# Reading an antibody interface on limonene-1,2-epoxide hydrolase

One helical arginine on this target is touched by more of the starting antibody's residues than any other target residue, and a glutamate follows it directly in sequence. The target is limonene-1,2-epoxide hydrolase from Pseudomonadota, and the sequence shown may be one domain of it. The binder is an antibody Fv with a heavy chain (HC) and a light chain (LC). Every structure here was modelled, and every outcome is a predicted interface quality with no experiment behind it.

Target sequence: MSLIEAFNANDLDAITDHFTDTSVYHNIPMEAVTGAAAIREALNGFLGMSTAIDWVLVHIAEGEDGAVLTERVDRFEINGKWLELPVMGTFEVSGGKIQAWRDYFDLNQFQSQLA

Starting antibody: VH: QVQLQQSGADLVRPGASVKLSCTASGFTIKNQFIHWVKQRPEQGLEWIGRIDLKFEEAKYAPKFQDKATLTADTSSNTAYLQLSSLTSEDTAVYYCGRFNPVGSWGQGTTLTVSS VL: DIVMTQSQKLMSTSVGDRVSITCKASQIVHLSLAWYQQKPGQSPKPLIYLIAARLTGVPDRFTGSGSGTDFTLTINNVQSDDLADYFCLQYPPEKRTFGAGTKLELK

Backbone model:
């Protein structure tokens, strides 16, 4: 199951299985989180109350070094309201696991939709 | 319906240990986070720690590192808080909760430590 | 560790008023801030998470706002049912830190 499919299924266990204890998840406007257990708790804190998740892949590319580059629109339903966030994300994959994941987005754009 | 049922009020002597229980219905605690919170007779909530049942790992607030032990039994769908070397400072109401990232709380267990 | 300070321990108000309860963090908080309500003899009930997102069933007269270190829960058109203790919570991965609470009472 790909990471996006796991998010769209709202399956935290399937999402967590993509990481190891050395994986780094970094929402660039915020602090980085290291290790599958901490990443799982961070994702739970961000998405745990979402009733639906619809991450839309716009473009995907693989670099010569094997890095995966994505352009996405990440959509979430919170309390009956759909939020949309344009995101550029970079994934460094090794041994079938994500070793580094960096998401670039505008935090104020996200926060202004929460009200 | 998601519910957390906590064990009944307890009266114990100083120096003893106690094990408080928190049984879930409407969901399985397997692969969940179960948190514990202390509230003394005035206001004020203090986070004790949480157990991550996917990685079978507990984390504690520094104040409770040598006081509390978090365990669980997934076959009985029950989480436990053990408190050791009890003193009058441990007299409080104790809550368990499924925090995704906020969420369902048990009804609380009143613990009284008295000579 | 982060400290969450609610400088007002007690606030008196009247039905229909607008009340603002504040919470100050000792360090910058990005999004992981919540507000809880607790009535006497009851478990705390979550109202708001991610600074401003209301949980299902929470009236829209409850609003959360703020950024950085300064956060506010605003209750518009206060009702008698809103008389309770209110706590902020900061919830980074693997930790939870509560404010000391603000009691809201009727004049």
């Amino acid at each position: 199951m790909s990471l996006i499919e796991a998010f769209n299924a709202n399956d935290l266990d399937a999402i967590t299985d993509h990481f190891t204890d050395t994986s780094v998840y970094h929402n660039i406007p915020m602090e980085a989180v290291t290790g599958a257990a901490a990443i799982r708790e961070a994702l739970n804190g961000f998405l745990g109350m979402s009733t639906a998740i619809d991450w839309v892949l716009v473009h995907i590319a693989e670099g010569e070094d094997g890095a995966v580059l994505t352009e996405r629109v990440d959509r979430f339903e919170i309390n009956g309201k759909w939020l949309e966030l344009p995101v550029m994300g970079t994934f460094e994959v090794s041994g079938g696991k994500i070793q580094a994941w960096r998401d670039y987005f505008d935090l104020n754009q996200f926060q202004s939709q929460l009200a | 319906q998601v519910q957390l049922q906590q064990s009944g009020a307890d009266l114990v002597r100083p120096g003893a240990s106690v094990k408080l229980s928190c049984t879930a219905s409407g969901f399985t605690i397997k692969n969940q986070f179960i948190h514990w919170v202390k509230q003394r007779p005035e206001q004020g909530l203090e986070w004790i720690g949480r157990i991550d049942l996917k990685f079978e790992e507990a984390k504690y607030a520094p104040k409770f590192q040598d006081k509390a032990t978090l365990t669980a039994d997934t076959s009985s769908n029950t989480a436990y808080l053990q408190l050791s070397s009890l003193t009058s400072e441990d007299t409080a109401v104790y809550y368990c909760g499924r925090f995704n990232p906020v969420g369902s709380w048990g009804q609380g267990t009143t613990l009284t430590v008295s000579s | 560790d982060i400290v969450m300070t609610q400088s007002q321990k007690l606030m008196s108000t009247s039905v229909g008023d607008r009340v603002s309860i504040t919470c100050k963090a000792s360090q910058i908080v990005h999004l992981s801030l919540a507000w809880y309500q607790q009535k006497p003899g009851q478990s705390p009930k979550p109202l708001i998470y991610l600074i401003a997102a209301r949980l299902t069933g929470v009236p829209d007269r409850f609003t959360g706002s703020g950024s950085g270190t300064d956060f506010t829960l605003t209750i518009n058109n206060v009702q008698s049912d809103d008389l309770a203790d209110y706590f902020c919570l900061q919830y980074p991965p693997e930790k939870r830190t509560f404010g000391a609470g603000t009691k809201l009472e009727l004049k």

Residues are numbered sequentially along each chain, not by an antibody scheme. The arginine is Arg40 and the glutamate Glu41. In the starting model, HC Asp52 formed a salt bridge with Arg40, while HC Arg50 and LC Arg96 did so with Glu41. HC Lys54 paired with Asp13 and Asp17, and HC Phe55 lay against Thr16, Ala36, Ala37 and Arg40. The light chain covered a greasier area around Met30, Met49, Leu107, Phe110 and Leu114. This antibody was the first incumbent, the design each candidate had to beat.

## HC Asn100→Asp + LC Leu50→Lys

The first candidate joined a substitution in CDR-H3 to one in CDR-L2. It was expected to be a much weaker binder, so the incumbent stayed. HC Asn100 had hydrogen-bonded to Asn44, and LC Leu50 had rested on Leu114. The new model gave no trustworthy placement, so its contacts cannot be read. One likely problem is that Lys50 set a charge against greasy Leu114.

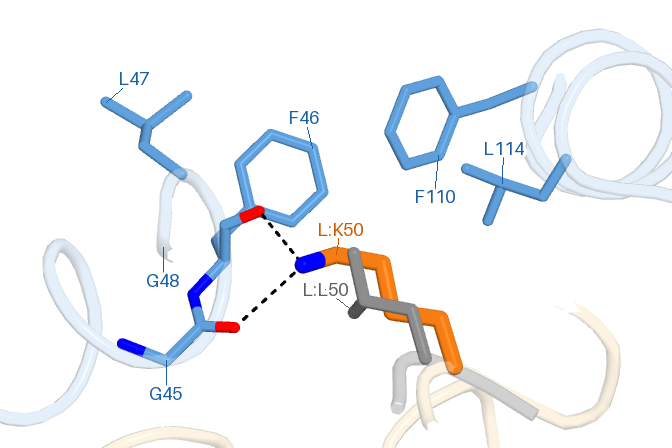
LC Leu50→Lys, with the old side chain in gray, the new one in orange and target residues, including Phe46, Phe110 and Leu114, in blue. Throughout, dashed lines are the polar contacts of just the one model drawn; the text follows the consensus of the predictions, so the two can differ.

## LC Leu31→His + LC Tyr49→Lys

This candidate changed CDR-L1 and a framework position. It was predicted to destabilize the complex severely, and the incumbent was kept. Leu31 had covered Leu107, Phe110 and Gln111, and Tyr49 had touched Met49. Again the modelled placement was too uncertain to interpret. Both substitutions put more polar side chains beside largely greasy residues, which may be why.

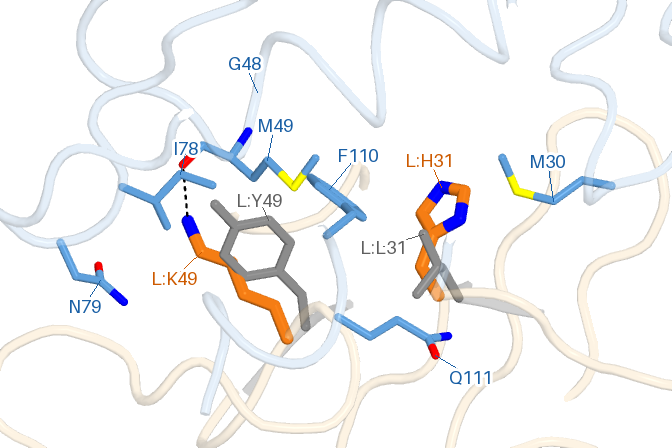
LC Leu31→His and LC Tyr49→Lys, drawn with Met49, Phe110 and Gln111 of the target.

## HC Arg50→Lys + HC Phe99→Leu

Predicted binding was weaker for this pair, and the incumbent held. Lys50 kept the salt bridge with Glu41, as its matching charge would suggest. At position 99, a backbone hydrogen bond to Asn44 disappeared and Leu99 made no steady contact. LC Ala52, Leu55 and Tyr91 also lost their contacts with Leu114, Met49 and Gly45. The pair was not separated, so the blame cannot be assigned.

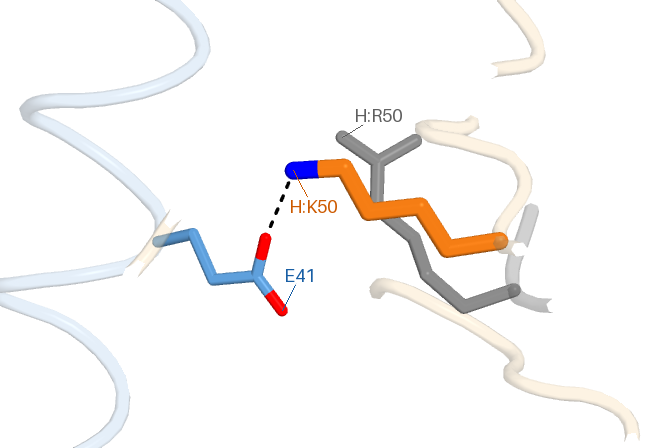
HC Arg50→Lys beside Glu41 of the target.

## HC Lys54→Tyr + HC Phe55→Met

These neighbouring CDR-H2 substitutions ranked better in the predictions, and the candidate became the new incumbent. Tyr54 gave up the salt bridges with Asp13 and Asp17, but hydrogen-bonded to the backbone of Asp13 and to Asp17 while still touching Thr16 and Arg40. Met55 kept all four of Phe55's contacts. Removing a positive charge from beside Arg40 may have helped, though the two substitutions were not tested apart.

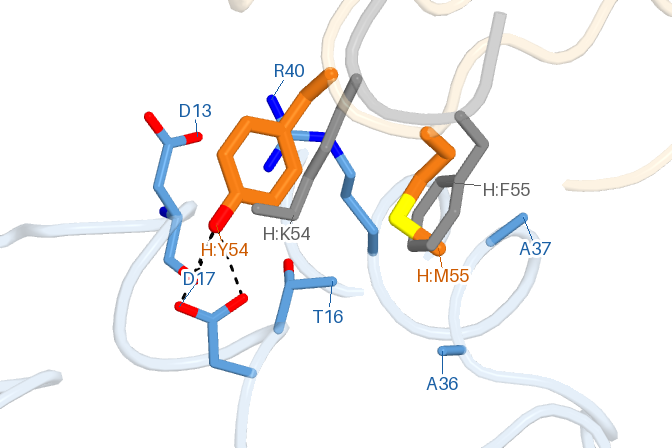
HC Lys54→Tyr and HC Phe55→Met, drawn with Asp13, Thr16, Asp17 and Arg40 of the target.

## LC Leu55→His + LC Pro93→Ser

Against the new incumbent, this candidate was predicted to be harmful, and it was not carried forward. His55 lost Leu55's contact with Met49. Ser93 gave up Pro93's contact with Ala42 for a faint one with Glu41. Both replacements are more polar than the originals, which probably suited these contacts less, but the model does not show which mattered more.

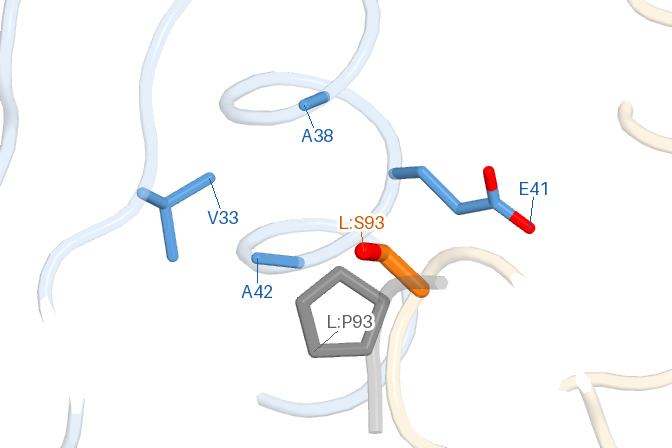
LC Pro93→Ser, drawn with Val33, Ala38, Glu41 and Ala42 of the target.

## HC Phe33→Glu + HC Tyr54→Gly

This candidate was expected to be a far weaker binder, leaving the incumbent in place. Phe33 had lain across Arg40, Glu41 and Asn44, while Tyr54 had reached Asp13, Thr16, Asp17 and Arg40. No reliable arrangement emerged for the replacements. Glycine has no side chain with which to replace tyrosine's contacts, a plausible part of the drop.

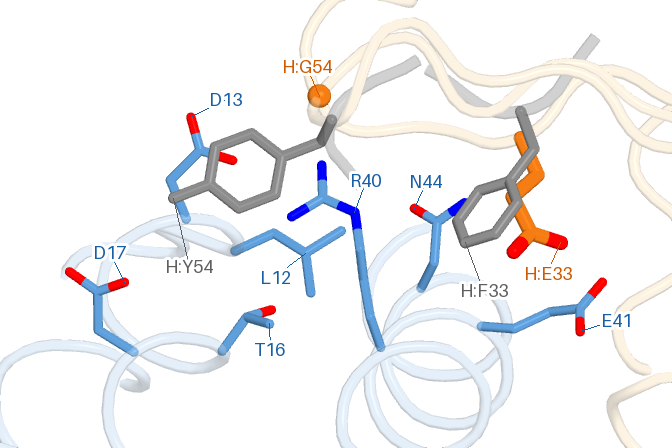
HC Phe33→Glu and HC Tyr54→Gly, drawn with Asp13, Asp17, Arg40 and Glu41 of the target.

## HC Tyr54→Lys + HC Phe99→Leu

Here the original lysine returned alongside Leu99, and the candidate ranked worse than the incumbent, which stayed. Lys54 formed a salt bridge with Asp17 and touched Asp13 and Arg40, but lost Thr16 and the hydrogen bonds of Tyr54. Leu99 again had no steady contact. HC Asn100 lost its hydrogen bond to Asn44, even as LC Arg96 gained a salt bridge with Glu41. Lysine's positive charge near Arg40 may have counted against it.

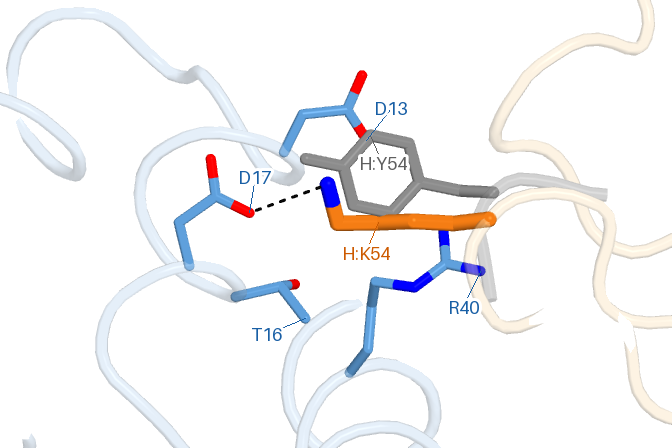
HC Tyr54→Lys, drawn with Asp13, Thr16, Asp17 and Arg40 of the target.

## HC Asn31→Tyr + LC His30→Phe

This candidate was predicted to destabilize the complex strongly, and the incumbent was unchanged. Tyr31 still touched Asp13 and kept the backbone hydrogen bond to Arg40, but lost Asn31's hydrogen bond to Asp13. Phe30 kept Met30 and added Glu31. Exchanging a small polar side chain for a bulky one at position 31 may have hurt, yet the listed losses look modest beside so large a fall.

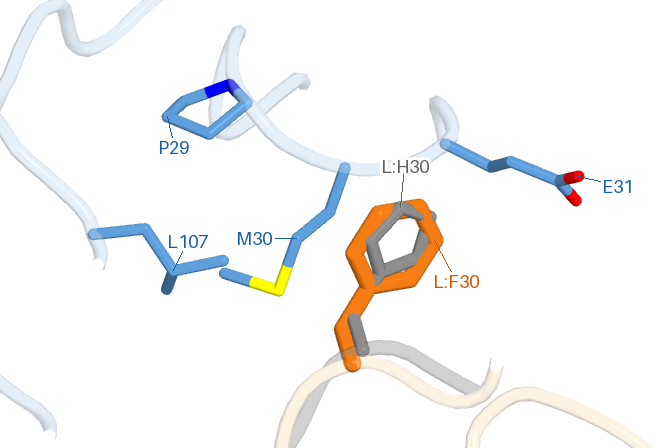
LC His30→Phe, drawn with Met30, Glu31 and Leu107 of the target.

## HC Asn100→Ser + LC Glu94→Asn

This pair was predicted to be harmless, ranking about level with the incumbent, which was retained. Ser100 lost the hydrogen bond to Asn44 and the contact with Gly48, but kept a backbone-to-backbone hydrogen bond with Met49. Asn94 made only slight contact with Ala38 and Glu41. LC Arg96 gained a salt bridge with Glu41, which may have offset the losses.

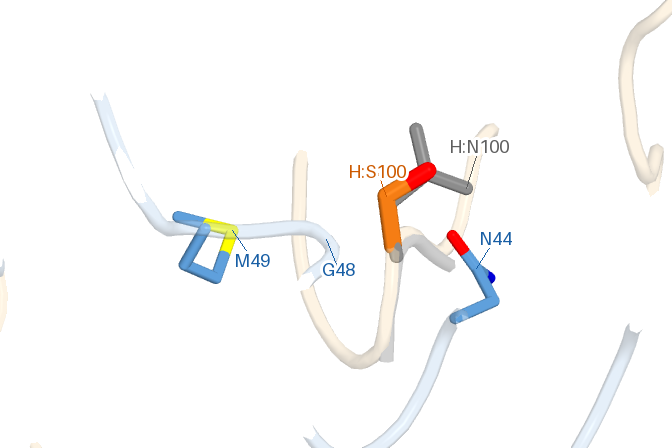
HC Asn100→Ser, drawn with Asn44, Gly48 and Met49 of the target.

## HC Phe99→Gly + LC His30→Tyr

The candidate was expected to be a stronger binder and replaced the incumbent. Gly99 lost the backbone hydrogen bond to Asn44, keeping only a glancing contact. Next to it, the side chain of Asn100 now hydrogen-bonded to the backbone of Glu41, and its own backbone to Asn44. Tyr30 kept Met30 and added Glu31, plausibly because it is larger than histidine. The gain belongs to the pair, since neither substitution was tried alone.

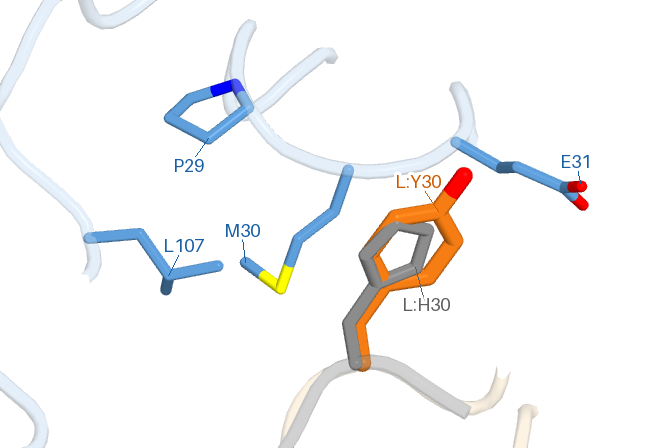
LC His30→Tyr, drawn with Met30, Glu31 and Leu107 of the target.

## HC Asn100→Ser + LC Leu55→His

Measured against this newer incumbent, the candidate showed essentially no predicted change and was not adopted. Ser100 lost the hydrogen bond to the backbone of Glu41 and the contact with Gly45, but hydrogen-bonded to Asn44. His55 stayed against Met49, unlike in its earlier appearance. Serine is small but still polar, which may explain why it was tolerated.

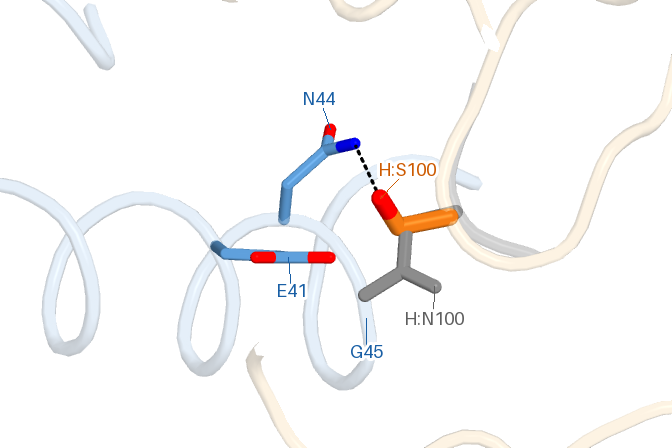
HC Asn100→Ser, drawn with Glu41, Asn44 and Gly45 of the target.

## LC Tyr30→Leu + LC Leu55→Tyr

Predicted binding was weaker, so the incumbent remained. Leu30 held on to Met30 but lost Glu31, perhaps because it is smaller than tyrosine and has no polar group. Tyr55 kept the contact with Met49. Elsewhere, LC Pro93 lost Val33, and LC Glu94 lost its backbone hydrogen bond to Glu41.

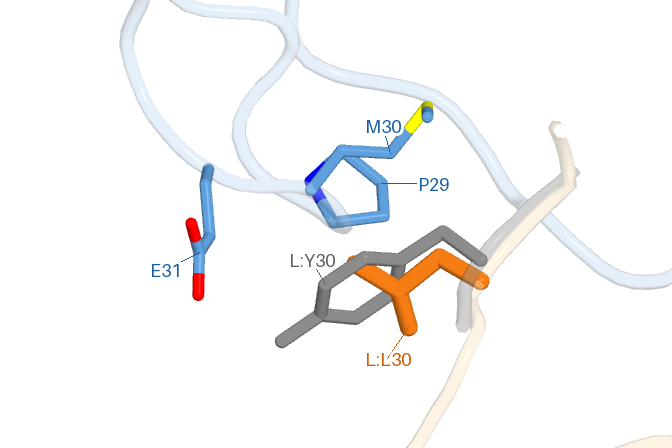
LC Tyr30→Leu, drawn with Pro29, Met30 and Glu31 of the target.

## HC Phe33→Tyr + LC Tyr30→Ser

This candidate also ranked worse in the predictions, and the incumbent continued. Tyr33 kept Arg40, Glu41 and Asn44 and even added a hydrogen bond to the backbone of Glu41. Ser30 kept Met30 but lost Glu31, and HC Asn100 lost its backbone hydrogen bond to Asn44. Serine's small size at position 30 is one likely cause.

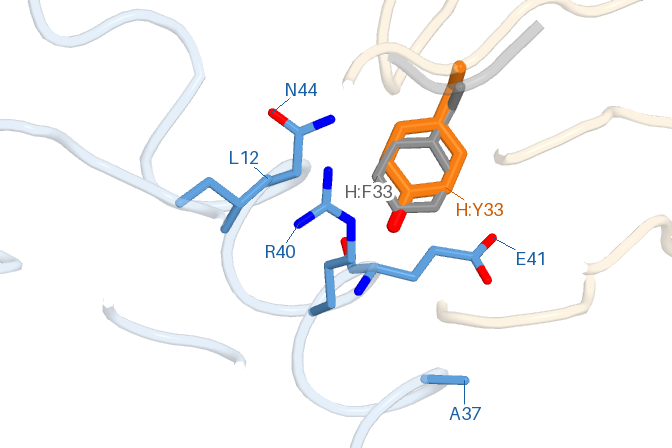
HC Phe33→Tyr, drawn with Arg40, Glu41 and Asn44 of the target.

## HC Met55→Ala + LC Pro93→Ser

The pair was predicted to be harmful and was set aside. Ala55 touched only Ala37, where Met55 had also reached Thr16, Ala36 and Arg40; its short side chain probably covers less. Ser93 exchanged Val33, Ala38 and Ala42 for Glu41. The two effects cannot be separated.

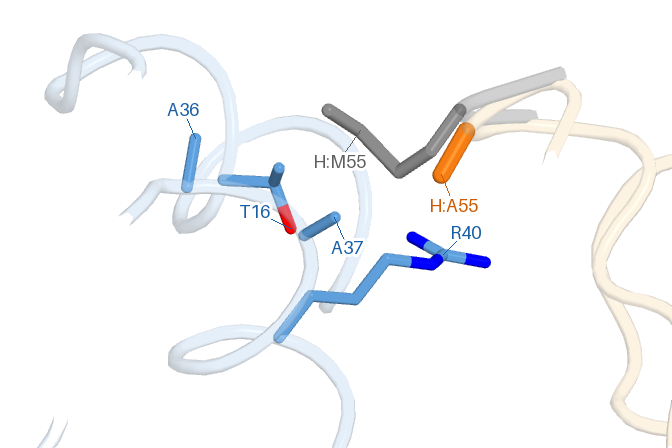
HC Met55→Ala, drawn with Thr16, Ala36, Ala37 and Arg40 of the target.

## HC Tyr54→Asn + HC Gly99→Phe

This candidate was expected to be a much weaker binder, and the incumbent stood. Asn54 hydrogen-bonded to Asp13 and touched Arg40, but lost Thr16 and Asp17, as a smaller side chain might. Phe99 met Asn44 as lightly as Gly99 had, while Asn100 lost its hydrogen bonds to Glu41 and Asn44.

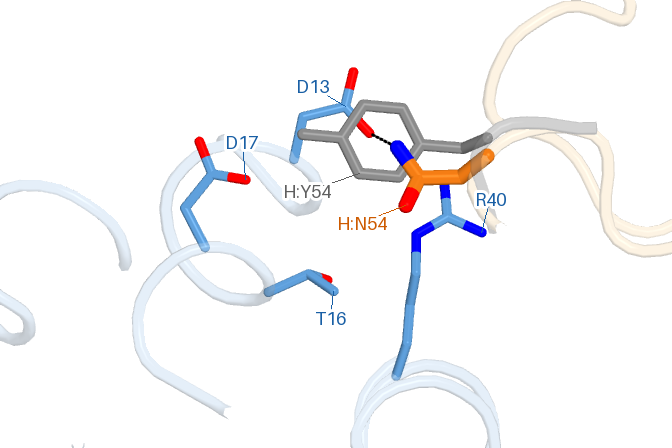
HC Tyr54→Asn, drawn with Asp13, Thr16, Asp17 and Arg40 of the target.

## The best design

The overall best was the candidate that introduced HC Gly99 and LC Tyr30 on top of HC Tyr54 and HC Met55. It ranked better than the starting antibody in the predictions.

Best design: VH: QVQLQQSGADLVRPGASVKLSCTASGFTIKNQFIHWVKQRPEQGLEWIGRIDLYMEEAKYAPKFQDKATLTADTSSNTAYLQLSSLTSEDTAVYYCGRGNPVGSWGQGTTLTVSS VL: DIVMTQSQKLMSTSVGDRVSITCKASQIVYLSLAWYQQKPGQSPKPLIYLIAARLTGVPDRFTGSGSGTDFTLTINNVQSDDLADYFCLQYPPEKRTFGAGTKLELK

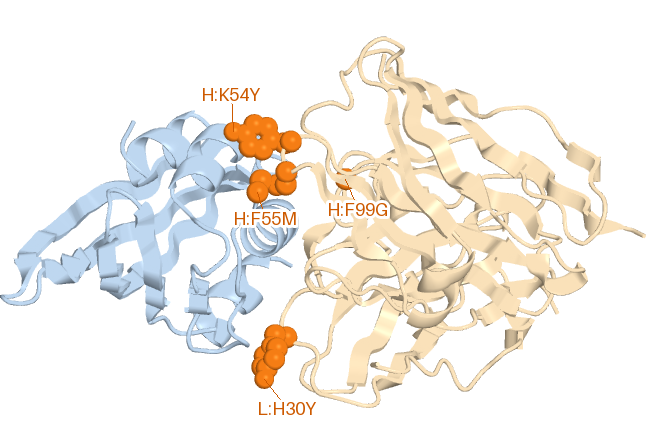
The whole complex, with the target in pale blue, the binder in pale orange and the side chains that differ from the start as orange spheres.

## What this target wants from a binder

Around Asp13, Thr16, Asp17 and Arg40, the predictions favored a large aromatic side chain that can also hydrogen-bond at HC 54. Tyrosine did best there; candidates with lysine, asparagine or glycine all fell behind, though each carried a second substitution. Beside it, HC 55 appeared to need a long, greasy side chain such as methionine, with alanine looking too short. Asparagine at HC 31 and an aromatic at HC 33 remain the safer choices, on limited evidence.

Glu41 was met by positive charge at HC 50 and LC 96, and lysine at HC 50 preserved the salt bridge. HC 100 accepted asparagine or serine with little predicted change. HC 99 is unresolved: glycine came with a gain, but always in company.

On the light chain, tyrosine at LC 30 was favored over leucine or serine for reaching both Met30 and Glu31. The greasy surface near Met49, Phe110 and Leu114 seems to call for leucine at LC 31 and LC 50 and tyrosine at LC 49, while lysine or histidine there is best avoided. Proline at LC 93 looks worth keeping, since both candidates with serine ranked worse. LC 55 is less certain, as histidine appeared in one weaker candidate and one that matched the incumbent.